The target is a glutaredoxin from Gammaproteobacteria: MKKILLILTALALWQNWDRIDRWLNPPQAGNGSGEIVLYATAWCGYCAKTRELFAEDGVAYREVDIEKDSAGRARYQALGGRGVPVIDLRGQVIHGYDVRAIRAAY

The starting design is a 64-residue minibinder: GMDIIELIKLFDEVEERTGNPKAREAFMRRLKEKYGIDLAEQGYVKDEQAPAIKKAAEEVIAEA

The two are predicted to dock like this:
């Protein structure tokens, strides 16, 4: 019985290793070369889908709520943002929820 | 035209003038149901939509 529990625990850890690794060693935002920033609002449906996409792909990112963060809002405007989401993918700016473009910019 | 920042300010105005934290939801629902504007889906404002958005905000404020 105890050995079966150890096997199941090991399998669960192995299956979730990429999540566990990311949790223990979170990717640091790069100095304009490795940082991914999501400019979003709380009510935006495509922003929610972008969060889900990043979580599914195991992508580390920093979220900026342009409703609440005035400095982040200024950065969003400097990028030419007119809607949400806007994603700064390591210097490549993507406007809107474009899964192919987002994944290609990783 | 109205950009997303202007829209955000309008959301804040609607909430402040109604005194109702749920007014934002009522405003978005009115836009979707009466004016056919789904802001959550779009994520931006088209130039032709701005008058309807402002009118919907005034309607929600007046109904409070």
């Amino acid at each position: 019985m105890k050995k079966i529990l150890l096997i199941l625990t090991a399998l669960a850890l192995w299956q979730n290793w990429d999540r566990i690794d990311r949790w223990l060693n979170p990717p640091q935002a790069g100095n304009g070369s490795g940082e991914i920033v999501l400019y979003a609002t709380a009510w935006c449906g495509y922003c929610a889908k972008t969060r889900e996409l990043f979580a599914e792909d195991g992508v580390a990112y920093r979220e900026v709520d342009i409703e609440k963060d005035s400095a982040g809002r200024a950065r969003y405007q400097a990028l030419g943002g007119r809607g949400v989401p806007v994603i700064d993918l390591r210097g490549q700016v993507i406007h809107g929820y474009d899964v192919r473009a987002i994944r290609a910019a990783y | 035209g109205m950009d997303i920042i202007e829209l955000i300010k309008l959301f804040d105005e609607v909430e402040e003038r109604t005194g109702n934290p749920k007014a934002r939801e009522a405003f978005m629902r009115r836009l979707k149901e009466k004016y056919g504007i789904d802001l959550a889906e779009q994520g931006y404002v088209k130039d032709e939509q701005a008058p309807a958005i402002k009118k919907a905000a005034e309607e929600v404020i007046a109904e409070a």

The site combines target loops, which carry Trp43, Ile66, Glu67 and Arg82 through Val84, with helices carrying Gly45, Tyr46, Arg73, Tyr76 and Gln77. The binder lays the hydrophobic side of its first helix across this surface, reaches target Trp43 and Glu67 from its second helix, and makes backbone hydrogen bonds to target Gly45, Arg82 and Val84. All structures and binding outcomes here are computed predictions, not measurements. Each round changes one binder residue in the running best, which is initially the starting design.

The first round makes E41K, reversing the charge of a binder loop residue that only grazes target Tyr46. In the prediction, the E41K variant seems to bind the target about as strongly as the running best. Lys41 grazes the same ring, which suggests that charge matters little at this edge of the interface. The change is not kept.

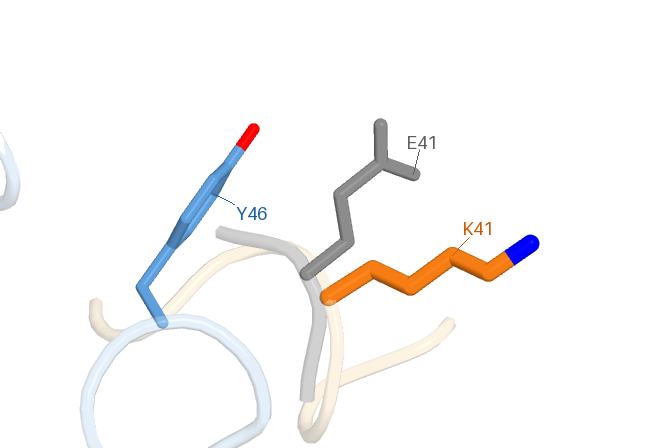
E41K is shown beside target Tyr46, with the old side chain in gray, the new one in orange and the target in blue. The close-ups each come from a single predicted structure, whose polar contacts are dashed; the description keeps to bonds found in a majority of the models.

Next, G43A adds a methyl group to the binder's loop residue Gly43, whose backbone hydrogen-bonds to that of target Val84. After G43A, the binder is predicted to hold on about as tightly as the running best does. Ala43 keeps the bond and meets target Tyr46. Elsewhere, binder Leu39 gains contact with target Trp43, while binder Ile4 loses Trp43 and Tyr76. The gains and losses may cancel, and glycine stays.

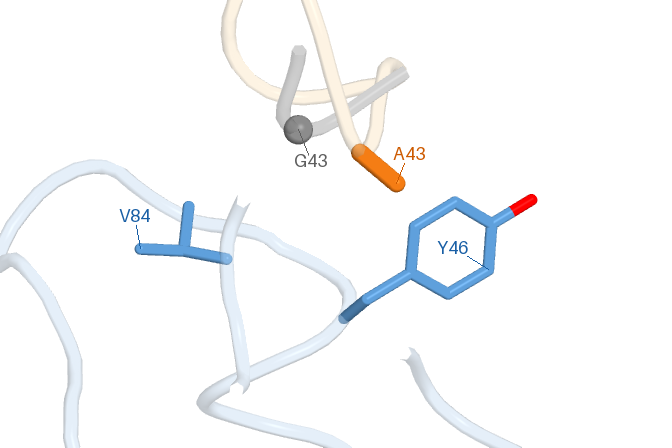
G43A is shown with target Tyr46 and Val84.

I8L alters a residue of the binder's first helix that rests against target Ile66 and Glu67. Following I8L, the complex shows essentially unchanged predicted binding. Leu8 keeps both partners and also reaches target Trp43, so an added contact need not bring a benefit. Ile8 is retained.

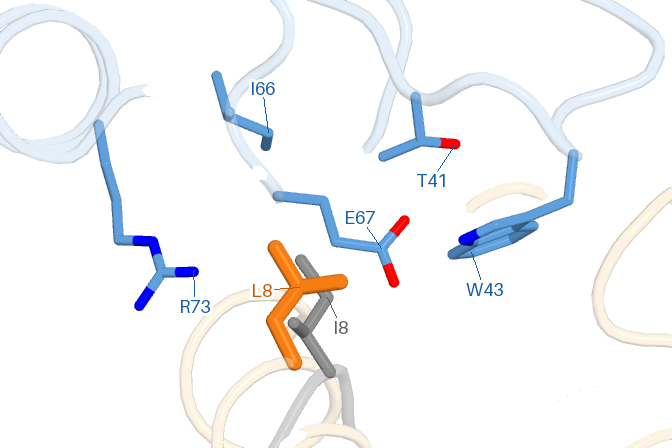
I8L is shown among target Thr41, Trp43, Ile66, Glu67 and Arg73.

In the binder's second helix, R24N replaces an arginine that forms a salt bridge with target Glu67. Compared with the running best, R24N produces roughly equivalent computed binding. The short, neutral Asn24 finds no lasting partner on the target. Perhaps the bridge earns little more than it costs to draw its charges away from water. Arg24 stays.

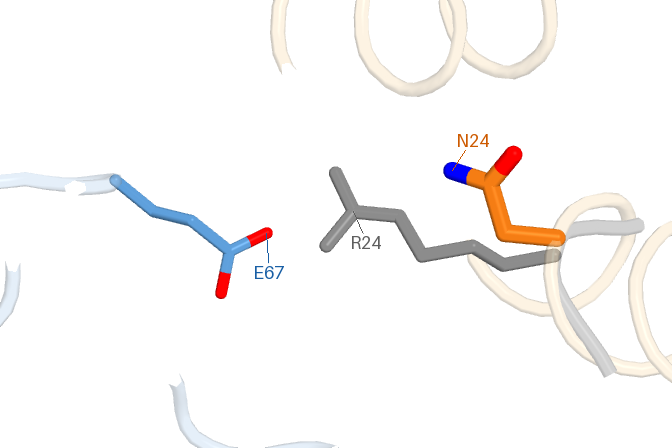
R24N is shown with target Glu67.

I4V shortens the binder's Ile4, a first-helix residue that touches target Trp43, Tyr76, Arg82 and Gly83 and shares a backbone hydrogen bond with Arg82. The modelled I4V variant seems to bind about as strongly as the running best. Val4 keeps the bond and the contacts with Arg82 and Gly83, and binder Asp3 now leans on Arg82. Reaching the two aromatic rings from here appears dispensable, but the change is not adopted.

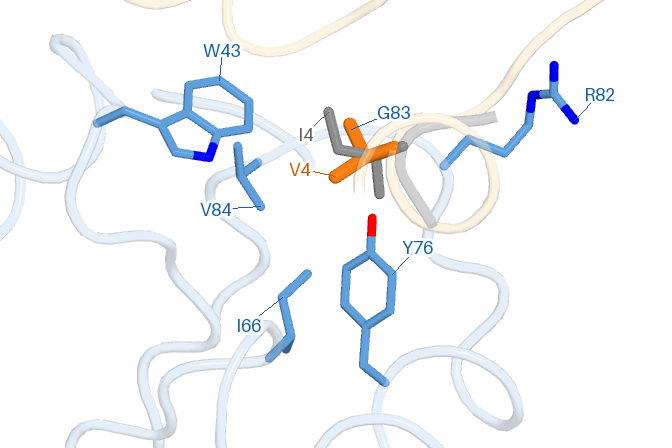
I4V is shown with target residues including Trp43, Tyr76, Arg82 and Gly83.

G43Y puts a large ring on the binder's Gly43, the backbone partner of target Val84. After G43Y, the binder is expected to grip the target about as tightly as the running best does. Tyr43 preserves the backbone bond, lies against target Gly83, Val84, His95 and Gly96, and hydrogen-bonds to His95. Since glycine, alanine and tyrosine fare alike, this position probably works through its backbone. Glycine remains.

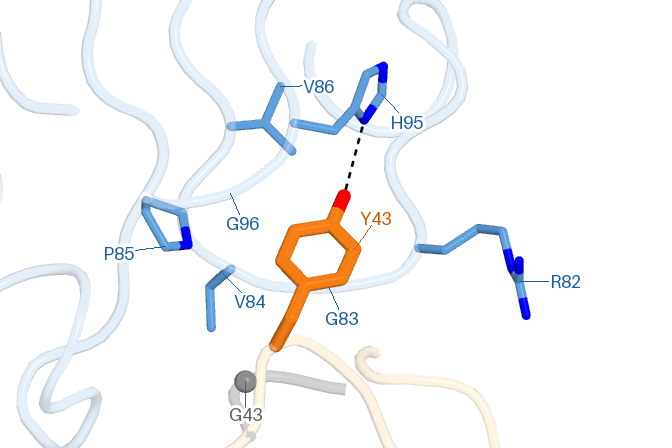
G43Y is shown with target residues including Gly83, Val84, His95 and Gly96.

In the same binder loop, Q42D replaces a glutamine that just brushes target Val84. Following Q42D, the modelled complex shows about the same binding as the running best. Asp42 skims target Trp43 and Tyr46, while binder Asp3 and Leu39 pick up target Arg82 and Trp43, respectively. The position looks too peripheral for the new charge to matter, and Gln42 stays.

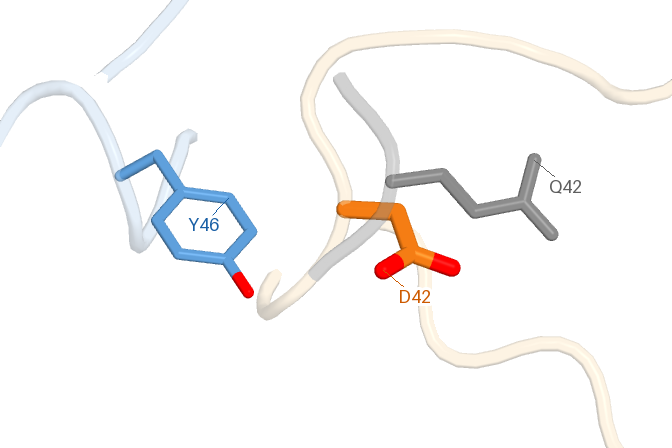
Q42D is shown near target Tyr46.

L7M swaps a leucine of the binder's first helix, lying against target Trp43, for a more flexible methionine. Set against the running best, L7M produces comparable predicted binding. Met7 has no persistent target contact, which suggests that the leucine's contact contributes little. The change is left behind.

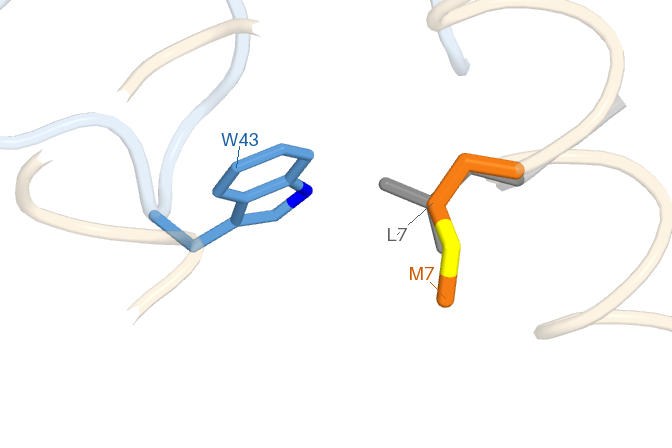
L7M is shown with target Trp43.

One helical turn along, F11K replaces the binder's Phe11, another neighbor of target Trp43, with lysine. The prediction is that the F11K variant binds far more strongly than the running best. Lys11 forms a salt bridge with target Glu67. Binder Asp3 gains target Arg82 and binder Ala40 gains target Trp43, while binder Ile4 loses Trp43 and Tyr76. A long, positive side chain probably suits the nearby carboxylate better than a phenyl ring does, though the surrounding shifts may also contribute. This variant becomes the running best.

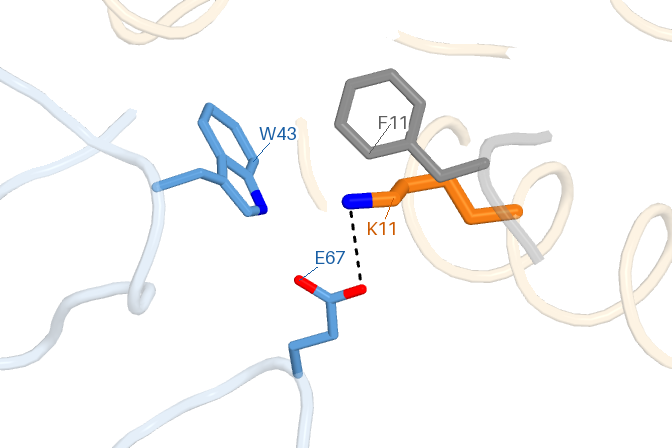
F11K is shown with target Trp43 and Glu67.

D3Y changes the binder's Asp3, which sits just before the first helix and now rests on target Arg82. After D3Y, the binder's predicted hold is about as tight as that of the running best. Tyr3 also rests on Arg82, and binder Ile4 regains target Trp43 and Tyr76. Arginine can pair with either a carboxylate or an aromatic ring, which may explain the tie. Asp3 stays.

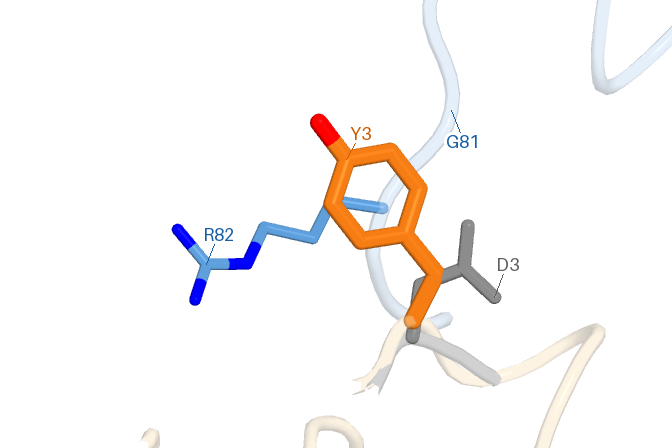
D3Y is shown with target Gly81 and Arg82.

I4S puts a small polar residue in place of binder Ile4, which in the running best touches target Arg82 and Gly83 and bonds to the Arg82 backbone. Following I4S, the complex shows severely impaired predicted binding. The binder cannot be placed reliably on the target, so no new contacts can be described. Given the earlier tolerance of valine, the likely problem is the loss of nonpolar bulk. The change is discarded.

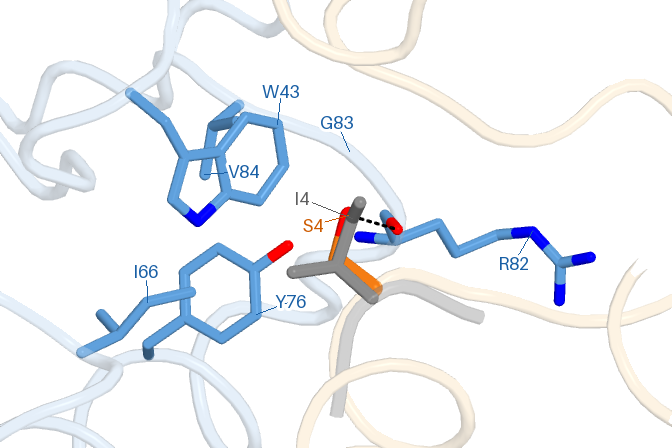
I4S is shown with target residues including Trp43, Arg82 and Gly83.

I4W tries a large aromatic side chain at that same binder position, where isoleucine meets target Arg82 and Gly83. Compared with the running best, I4W produces much looser computed binding. Trp4 keeps the backbone bond and touches target Trp43, Gly83 and Val84. Binder Lys11 gains Trp43 as Leu7 loses it, and binder Asp12 comes close to the likewise negative target Glu67. The bulky ring may force the helix into a less favorable seat. Ile4 stays.

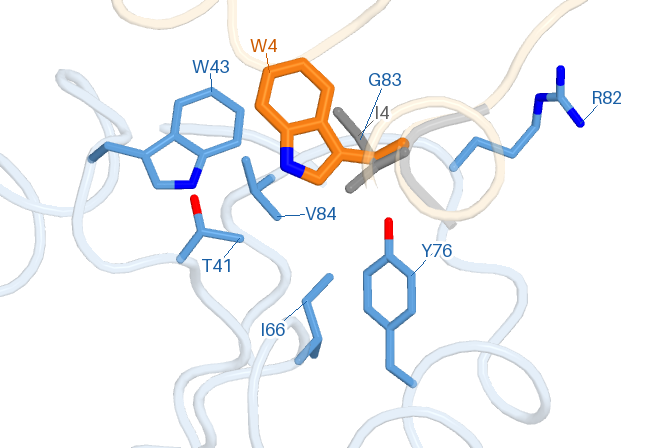
I4W is shown with target residues including Trp43, Arg82, Gly83 and Val84.

D12V removes a negative charge from the binder's first helix, where Asp12 makes only glancing contact with target Arg73. As modelled, the D12V variant seems to bind far less strongly than the running best. Val12 has no stable target contact, and the contacts alone do not explain so large a drop. Lost attraction to Arg73 is one possibility, and valine's poor fit within a helix is another. Asp12 is retained.

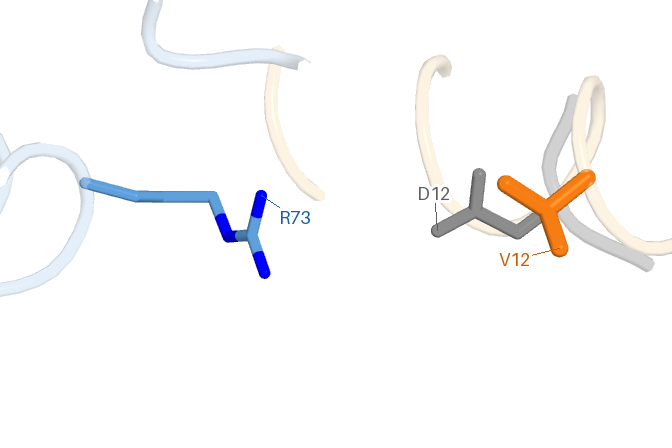
D12V is shown near target Arg73.

E41K now returns in the design carrying Lys11, where binder Glu41 still just brushes target Tyr46. After E41K, the binder is predicted to hold on about as tightly as the running best does. Lys41 stays on the fringe of that ring, again suggesting indifference to charge here. The running best stands.

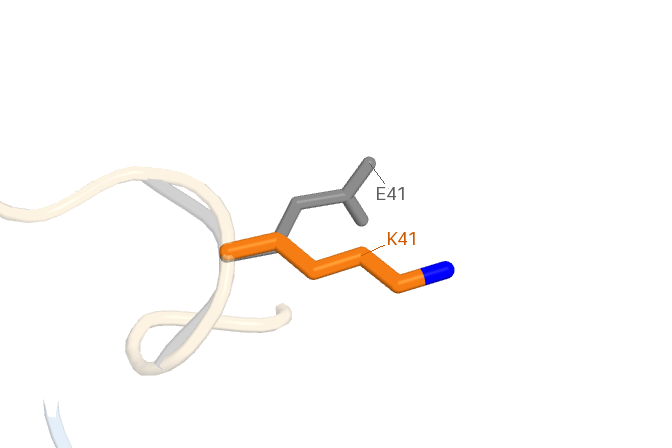
E41K is shown with no target residue close enough to be drawn.

R24W replaces the binder's Arg24, which now shares target Glu67 with Lys11 as a salt-bridge partner. Following R24W, the modelled complex shows greatly impaired binding. Trp24 makes no lasting target contact, while binder Lys11 presses against Glu67. Losing the bridge is an incomplete explanation, because asparagine also loses it without penalty. Tryptophan's bulk may be at fault, or the arginine may matter more once Lys11 is present. Arg24 stays.

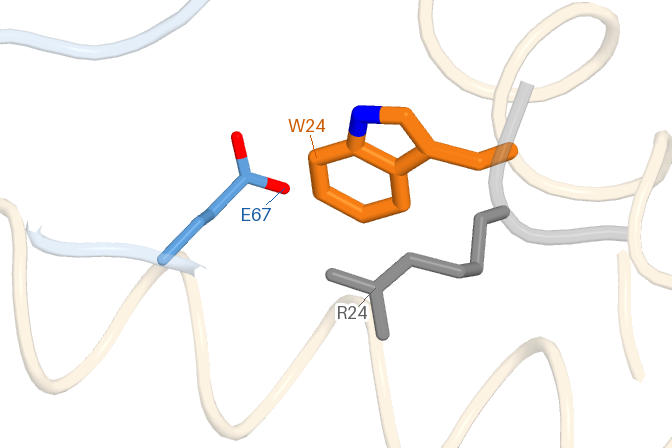
R24W is shown with target Glu67.

I4L exchanges binder Ile4, beside target Arg82 and Gly83, for an isomer that branches farther from the backbone. Relative to the running best, I4L produces looser predicted binding. Leu4 keeps the backbone bond to Arg82 and touches target Trp43, Gly83 and Val84, but binder Asp3 and Leu7 lose Arg82 and Trp43, respectively. Together with the valine, serine and tryptophan results, this suggests a need for a compact nonpolar side chain branched at the beta carbon. Ile4 remains.

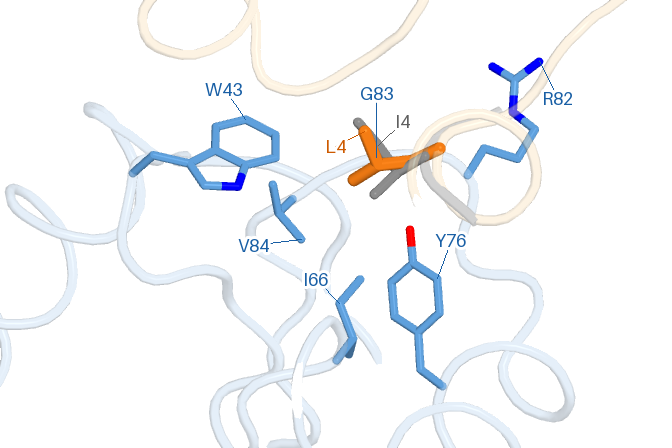
I4L is shown with target residues including Trp43, Arg82, Gly83 and Val84.

L39V shortens a binder loop residue that lies against target Trp43 in the running best. In the prediction, the L39V variant seems to bind more strongly than the running best. Val39 still touches Trp43, while binder Leu7 no longer does. No new contact explains the gain, though a smaller side chain may let the loop settle more comfortably against the ring. The change is carried forward alongside F11K.

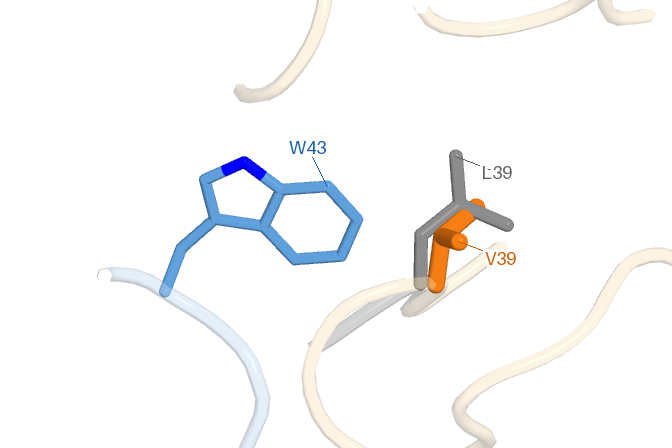
L39V is shown with target Trp43.

I5V trims the binder's Ile5, which sits in the first helix against target Arg73, Tyr76 and Gln77. After I5V, the binder is expected to hold on more tightly than the running best does. Val5 has the same partners, so the contacts leave the reason open. It may simply fit this face of the target helix with less crowding. The change is kept.

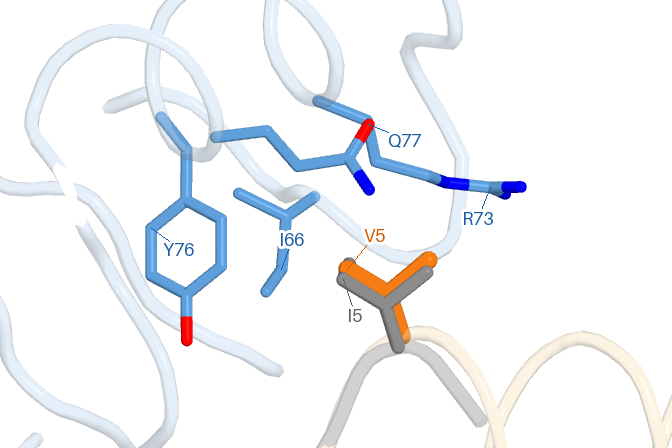
I5V is shown with target Ile66, Arg73, Tyr76 and Gln77.

The best design overall is I5V+F11K+L39V, which has a confidently modelled interface and is predicted to bind far more strongly than the start. Its sequence is: GMDIVELIKLKDEVEERTGNPKAREAFMRRLKEKYGIDVAEQGYVKDEQAPAIKKAAEEVIAEA

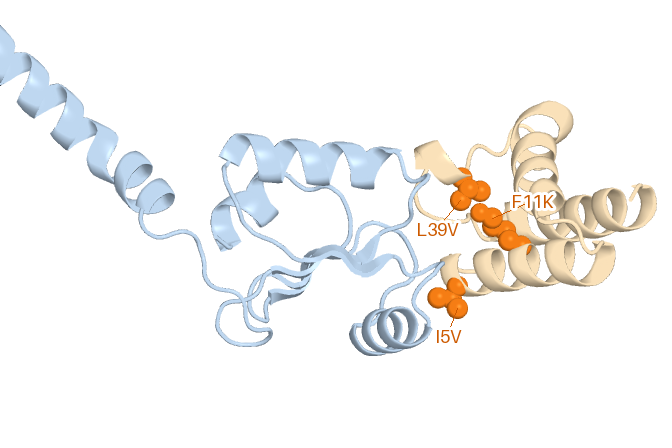
The whole final complex is shown with the target in pale blue, the binder in pale orange and the side chains changed by I5V+F11K+L39V as orange spheres.

For this target, the predictions favor compact nonpolar side chains combined with positive charge beside Glu67. On the binder's first helix, that means isoleucine at position 4 against target Arg82 through Val84 (valine is tolerated in the starting design), valine at 5 against target Arg73, Tyr76 and Gln77, and isoleucine or leucine at 8 against target Ile66 and Glu67. Binder Lys11 brings the largest predicted gain and joins Arg24 in pairing with Glu67. Binder Met28, Val39 and Ala40 cover target Trp43, while the backbones of binder residues 4, 40 and 43 bond to target Arg82, Gly45 and Val84, respectively.

The predictions disfavor a small polar, bulky or differently branched residue at binder position 4, tryptophan at 24, and valine in place of Asp12, even though that aspartate hardly meets the target. The changes tried at binder positions 3, 7, 41, 42 and 43 make little difference. Well-placed charge and side chains of suitable shape appear to count for more here than extra contacts do.